Q: The target is an Rrf2 family transcriptional regulator from Spartinivicinus: MQLNRFTDYSIRVLLYASVNREQLITMASVAAFYHVSVEHMRKVVHNLAKLNYIKTYKGKNGGFELACDPTEINLGHVIREIEGLTPLINCEKEECRLNPQCTLKGILREAQMAFISSLEQYTLADLVTDQFMQKSLNIQLIQKS

The starting design is a 63-residue minibinder: SDDDDDFENNDQKAFALALAAIVLIKRGMPELAEEVLKEAEKIANSELMKIFIKIVKKMAKKS

Computed backbone of the complex, before any changes:
């Protein structure tokens, strides 16, 4: 699990789609909102559509929308599906300076699992309606577009 | 010479700090965990990482 830029864009698209449910979203509009290329957004939306979080509609008047209600979209499940369950530290591949059976590897694995379990307590709706979420993500600005 | 690699590198550092804070919380040291989370917030770049840090801060206050 590496929480890279592709994962960040994926969460941003889902949040944008959660508050803009009354009309189809264009690649141009979400890319402009987040100041990223349309090419990057297309890749992100394509992957989310493969995972059944997004429905896409082809054509000039097409776009995309959230595939289901935000209350049905679990944050922990989304992160697991995008990132997979690979260990945070792969000592065998990255020439770990620590012993492969060391206590640190075990502690970090436990922390990673606990963090995922905590994310599984939140839905996409919780992120867009909760006060801590609104402070973090400028939800008011999303609703005006 | 752009910041894309530094973006992910700083987010990986912030994530490692947030994981360390979870360990501190589980060991009964939530005040130290909050100190570590302050450092994570300073370097977090992505919205996802900022959300994660806020979730871990809630965990520290519940313990």
């Amino acid at each position: 699990m590496q929480l890279n830029r592709f994962t960040d864009y994926s969460i941003r698209v889902l949040l944008y789609a959660s508050v803009n449910r009354e009309q189809l979203i264009t690649m141009a509009s979400v890319a402009a909102f987040y100041h990223v290329s349309v090419e990057h957004m297309r890749k992100v939306v394509h992957n989310l559509a493969k995972l059944n979080y997004i429905k896409t509609y082809k054509g000039k008047n097409g776009g995309f929308e959230l595939a289901c209600d935000p209350t049905e979209i679990n944050l922990g499940h989304v992160i697991r599906e995008i990132e997979g369950l690979t260990p945070l530290i792969n000592c065998e591949k990255e020439e770990c300076r620590l012993n492969p059976q060391c206590t640190l590897k075990g502690i970090l694995r436990e922390a990673q699992m606990a963090f995922i379990s905590s994310l599984e307590q939140y839905t996409l709706a919780d992120l867009v309606t909760d006060q801590f979420m609104q402070k973090s993500l400028n939800i008011q600005l999303i609703q005006k577009s | 010479s752009d910041d894309d690699d530094d973006f992910e590198n700083n987010d990986q550092k912030a994530f490692a700090l947030a994981l360390a804070a979870i360990v501190l919380i589980k060991r009964g040291m939530p005040e130290l965990a909050e100190e570590v989370l302050k450092e994570a917030e300073k370097i977090a770049n992505s919205e996802l990482m900022k959300i994660f840090i806020k979730i871990v801060k809630k965990m520290a206050k519940k313990s």

Where do they meet?

A: The binder's helices 1 and 3 lie against a mostly helical site: the target's N-terminal region, around L3, D8 and R12, and its C-terminal stretch from A111 to L137. All structures and effects on binding here are computed predictions, not measurements. Substitutions are always in the binder, each set made on the best design so far and compared with it.

Q: Does D4→Y + I22→M + I51→T make this a better binder?

A: No, a worse one is predicted. No reliable pose emerges, so the cause is uncertain. Tyrosine cannot keep D4's salt bridge to target R5, and threonine is more polar than I51, which rests on target L127 and L137.

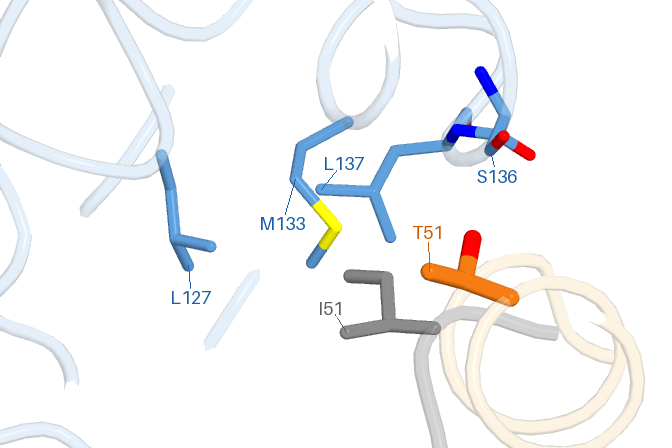
I51→T near target L127 and L137, with the old side chain gray, the new one orange and target residues blue. These views use one predicted model apiece and draw its polar contacts as dashes; some don't hold up in repeat predictions, and the text doesn't count them.

Q: Might L19→W + S46→H + F52→E be expected to bind more poorly?

A: Yes, far more poorly, with no dependable placement. Plausibly, a charge is unwelcome where F52 meets target F115, or tryptophan is too bulky against target A111.

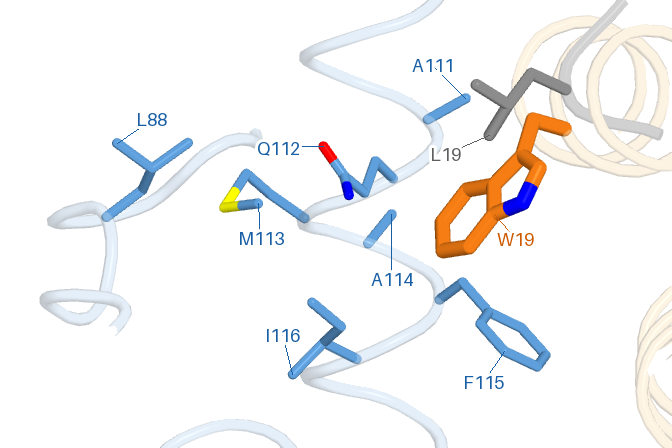
L19→W near target A111, Q112 and F115.

Q: Does F7→R + Q12→F + I22→K strengthen or weaken the complex?

A: It is predicted to weaken it greatly. The pose is unresolved, but arginine may repel target R5, which F7 touches, and lysine brings charge toward target A114 and F115.

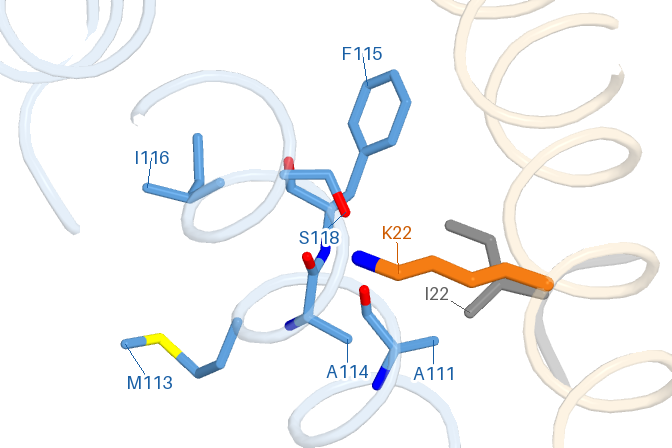
I22→K, laid onto the earlier pose, near target A114 and F115.

Q: How does K26→F + E47→K alter the interaction?

A: The predicted interaction is diminished, with no clear pose. E47 lies against target R12, so reversing its charge may cause repulsion.

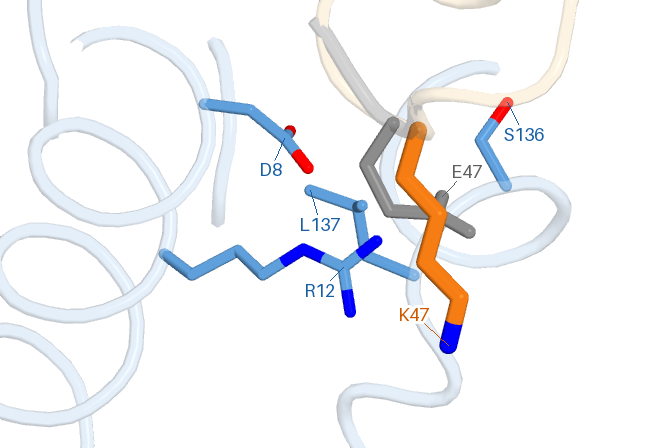
E47→K, laid onto the earlier pose, near target D8 and R12.

Q: Does F7→M + I55→V + K58→H improve the binder?

A: No, it is modelled as worse, and cannot be placed reliably. Valine may fill less of the space I55 occupies among target S118, L119 and Y122.

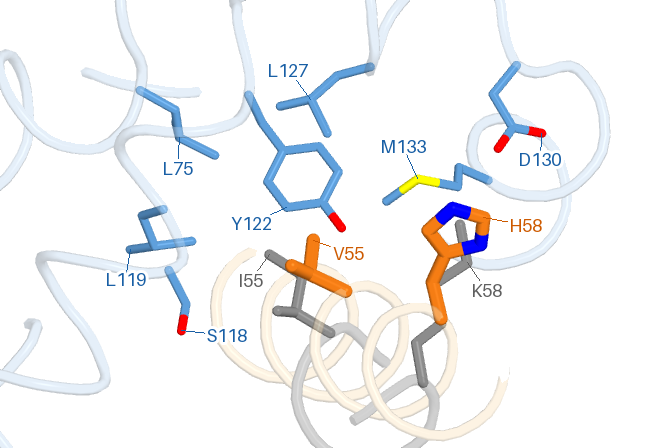
I55→V + K58→H near target L119, Y122 and D130.

Q: Might Q12→D + F15→Y + L19→Q bind more poorly?

A: Yes, much poorer binding is expected. All three add polarity, including where F15 meets target L3 and F115 and L19 meets target A111. Without a trustworthy pose, none can be singled out.

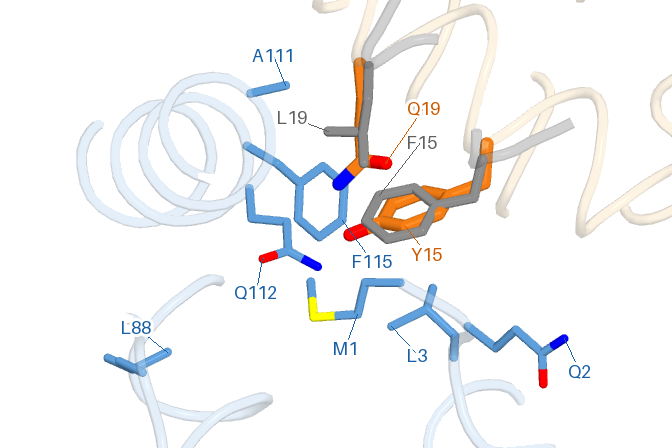
F15→Y + L19→Q near target L3, A111 and F115.

Q: Does K26→L + K54→F + K57→R strengthen or weaken the complex?

A: It strengthens it greatly in the prediction, and all three carry forward. K26 only grazes target A114, whereas leucine settles on target E110 and A111. F54 trades the lysine's hydrogen bonds to target F132 and S136 for packing against target L127, D130 and M133. R57 just brushes target F132. Covering these surfaces with nonpolar side chains probably supplies the gain.

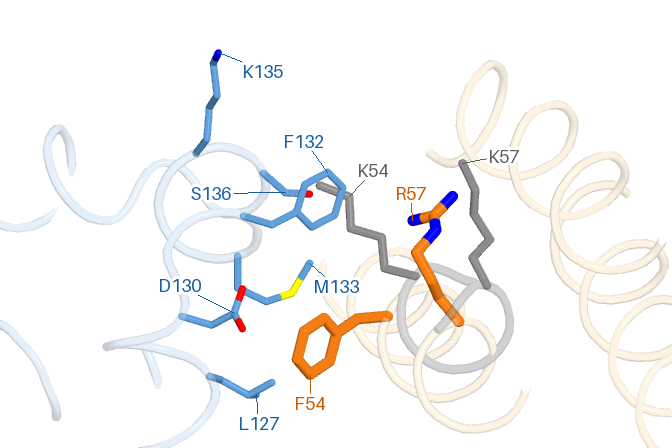
K54→F + K57→R near target L127, D130, F132 and M133.

Q: What does E41→R + F54→S do to the interaction?

A: It sharply diminishes it, by prediction. Serine keeps target M133 and hydrogen-bonds to target S136, but loses the ring's contacts with target L127 and D130. Position 41 stays marginal, suggesting that the lost bulk matters.

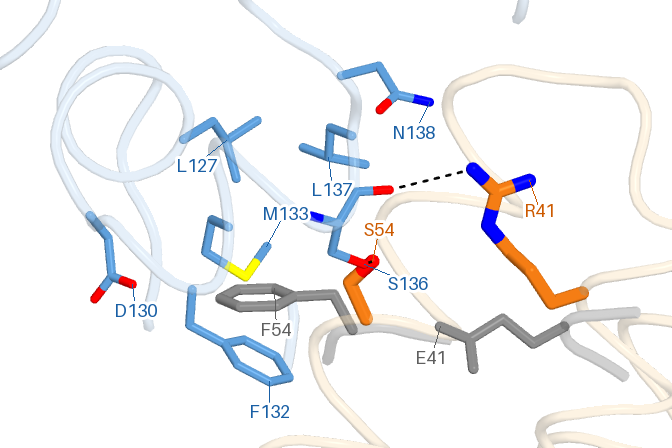
F54→S + E41→R near target L127, M133 and S136.

Q: Does D4→S + F15→Y make a better binder?

A: Yes, the prediction improves, and both are kept. Position 4 only skims target R5 either way. F15 rests on target M1 and L3, while tyrosine hydrogen-bonds to that M1's backbone, perhaps anchoring the chain end. Tyrosine's earlier poor showing may therefore reflect its companion substitutions or the different background.

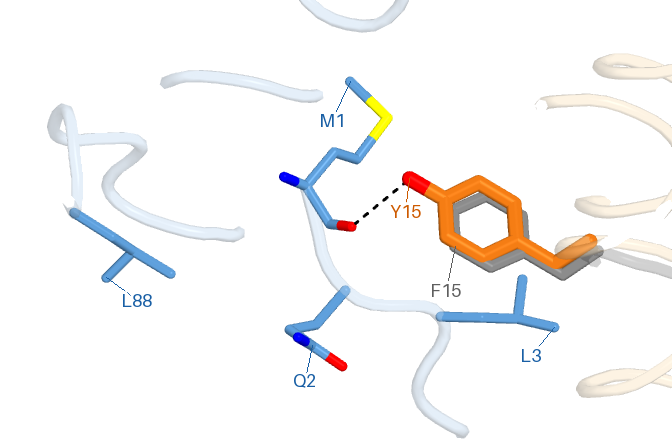
F15→Y near target M1 and L3.

Q: Might F52→L + K62→R be expected to bind more poorly?

A: Yes, poorer binding is expected. Arginine preserves the hydrogen bond to target Q121. Leucine keeps target F115 and exchanges target M1 for L3 and L119, which does not clearly explain the decline.

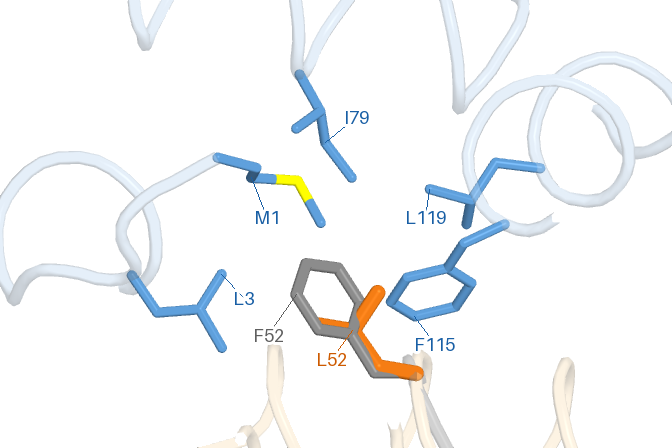
F52→L near target M1, L3, F115 and L119.

Q: Does I22→V + E47→M + F52→M strengthen or weaken the complex?

A: It is predicted to strengthen it, making this the best design so far. M47 retains the backbone hydrogen bond to target D8 and contact with target R12 and L137, and adds target L15, a natural partner for a nonpolar chain. M52 still meets target M1 and F115. V22 keeps target A111 but leaves F115, while binder L19 gains target L108 and A111. The credit cannot be divided.

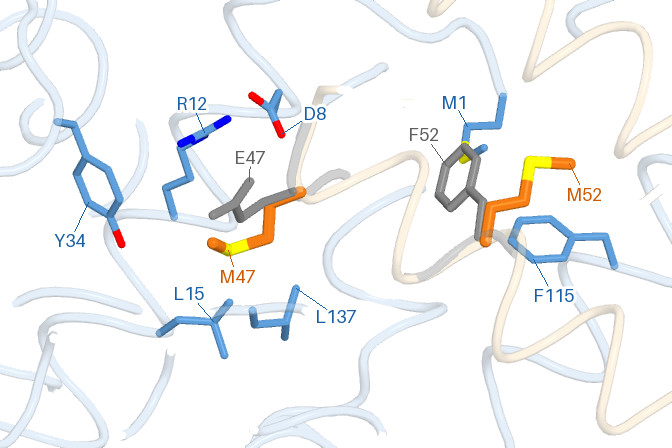
E47→M + F52→M near target R12, L15 and F115.

Q: How does K50→V + I51→V + F54→M alter the interaction?

A: It leaves the predicted interaction about the same, and is not kept. V51 loses target L137, while V50 settles on target S136. M54 loses target D130 but still covers F132 and M133, so methionine seems a workable stand-in here.

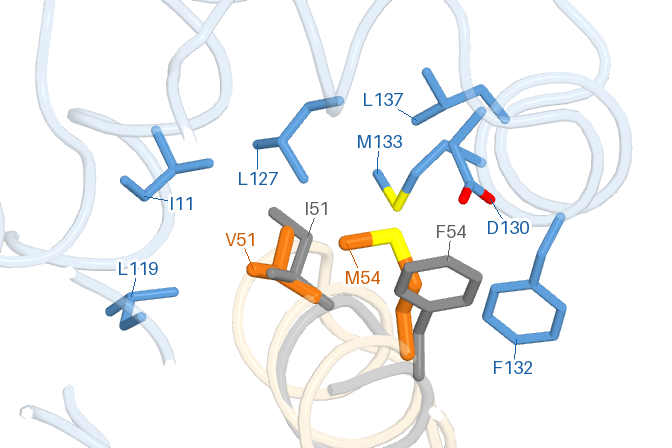
I51→V + F54→M near target L127, F132, M133 and L137.

Q: Does V22→I + M52→F + F54→K improve the binder?

A: No, it is predicted to be far worse. The restored I22 and F52 touch more of the target, so extra contact is no guarantee. K54 meets target F132 and M133, as methionine does, but its charge may suit that greasy patch poorly.

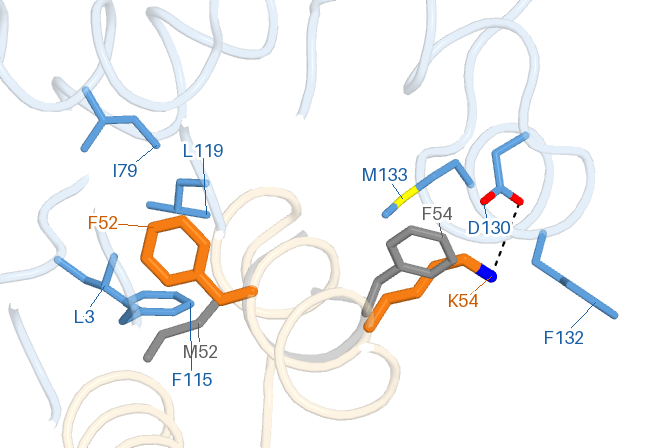
M52→F + F54→K near target F115, F132 and M133.

Q: Might D11→W + L26→K bind more poorly?

A: Yes, much poorer binding is expected. Tryptophan loses D11's contact with target L3, and lysine loses L26's with target E110 and A114, despite the glutamate's opposite charge. Binder Y15 also lets go of target M1.

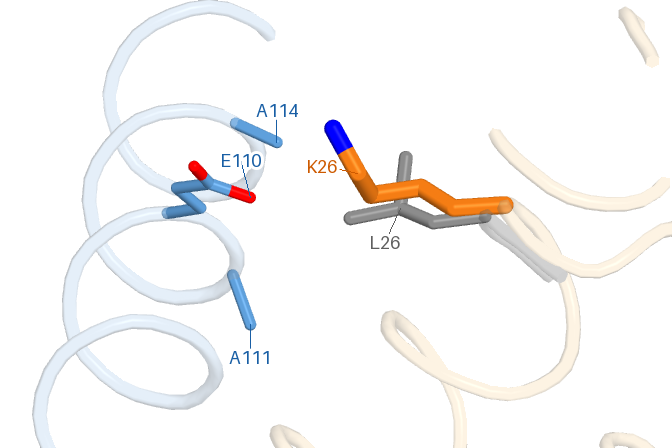
L26→K near target E110, A111 and A114.

Q: Does L19→K + L48→E + M49→I strengthen or weaken the complex?

A: It weakens it greatly in the model. Lysine abandons L19's seat on target L108, A111 and Q112. E48 loses the leucine's backbone hydrogen bond to target D8 and approaches the like-charged target E83. I49 still touches target L3, so the new charges are the likelier cause.

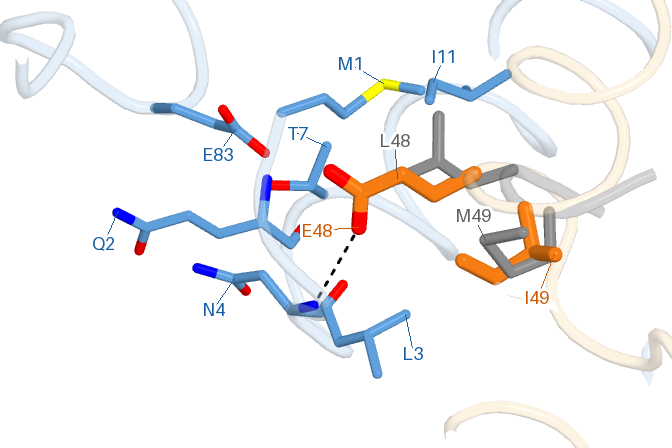
L48→E + M49→I near target L3, T7 and E83.

Q: What does L26→F + L48→M do to the interaction?

A: The computed interaction is diminished. F26 keeps target A114 but loses E110. M48 retains the backbone bond to target D8, but shifts from target L3 and T7 to M1 and I79. Shape seems to matter as well as hydrophobicity.

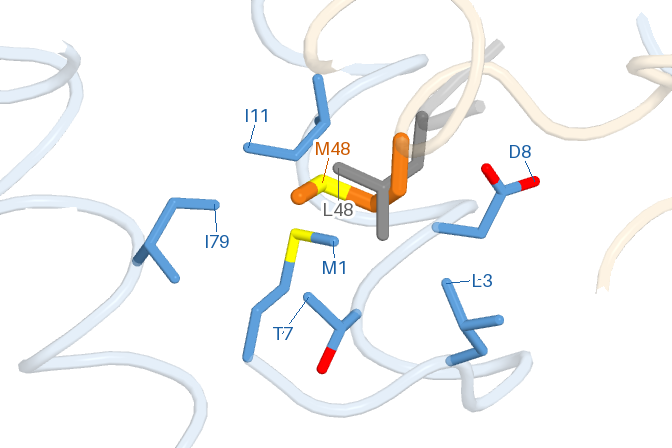
L48→M near target M1, L3, T7 and I79.

Q: Does V23→A + L48→V make a better binder?

A: No, a worse one is predicted. Alanine scarcely reaches target I107, on which V23 rests, and V48 holds target D8 but loses L3 and T7. Both are probably too short.

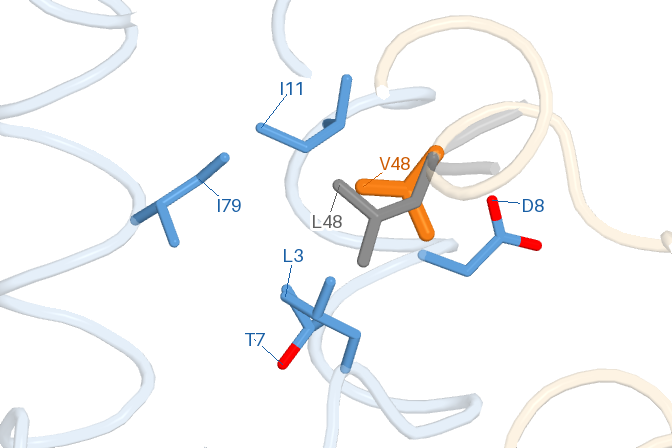
L48→V near target L3, T7 and D8.

Q: Might K13→I + E34→S be expected to bind more poorly?

A: No; binding should be similar, and neither is kept. Neither position makes lasting contact with the target, before or after.

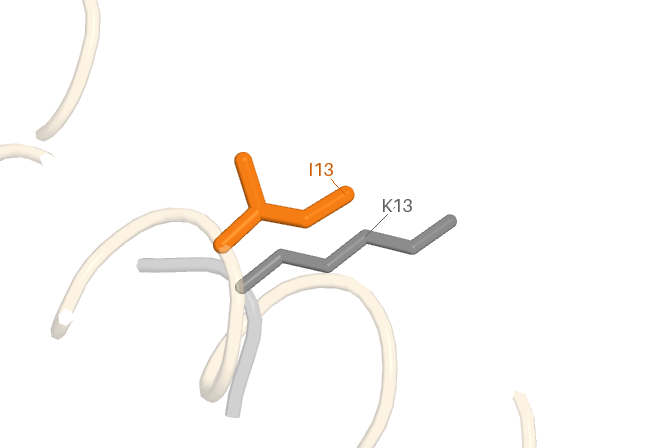
K13→I, with no target residue close enough to be drawn.

Q: Does L26→V + R27→K + F54→L strengthen or weaken the complex?

A: It is predicted to weaken it greatly. V26 no longer reaches target E110 and A114, and K27 loses the arginine's faint touch on target I107 and E110. L54 keeps target F132 and M133 but swaps D130 for S136 and L137. Lost packing at 26 is a plausible cause, though not an isolated one.

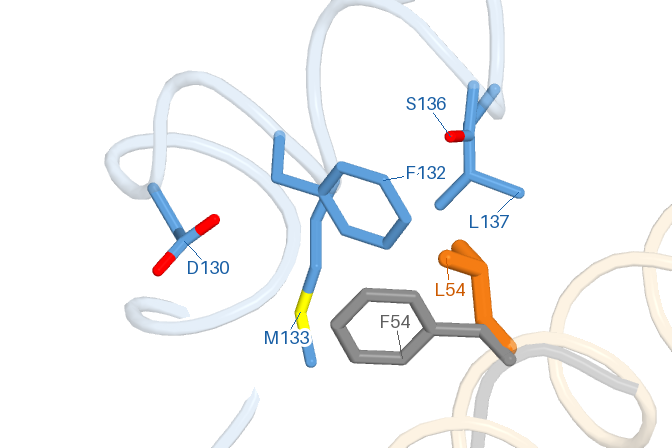
F54→L near target D130, F132, M133 and L137.

Q: Which design is best overall?

A: The one carrying D4→S + F15→Y + I22→V + K26→L + E47→M + F52→M + K54→F + K57→R. It is predicted to bind far better than the start, with a confidently modelled interface: SDDSDDFENNDQKAYALALAAVVLILRGMPELAEEVLKEAEKIANSMLMKIMIFIVRKMAKKS

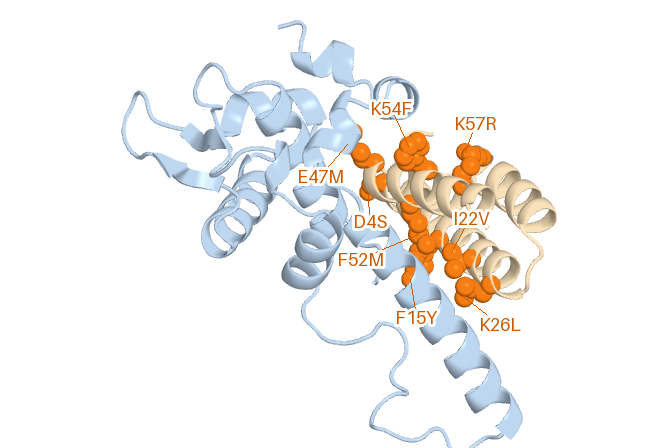
The final complex, with the target pale blue, the binder pale orange and side chains that differ from the start as orange spheres.

Q: What does this target want from a binder?

A: The predictions favor well-fitted nonpolar side chains on two helices, though no substitution is tested alone. On binder helix 1, they favor L19, V22, V23 and L26 against the target's I107 to A114 stretch, with Y15 hydrogen-bonding to target M1.

On binder helix 3, M47 and L48 bond to target D8 through their backbones, the methionine reaching target L15 and the leucine target L3 and T7. M52 and I55 cover target F115, and I51 meets target L127 and L137. Position 54 favors phenylalanine, or perhaps methionine, against target F132 and M133.

The predictions argue against charged residues at binder positions 19, 26, 48, 52 and 54, a small polar residue at 54, and replacing the leucines at 26 and 48 even with other nonpolar shapes.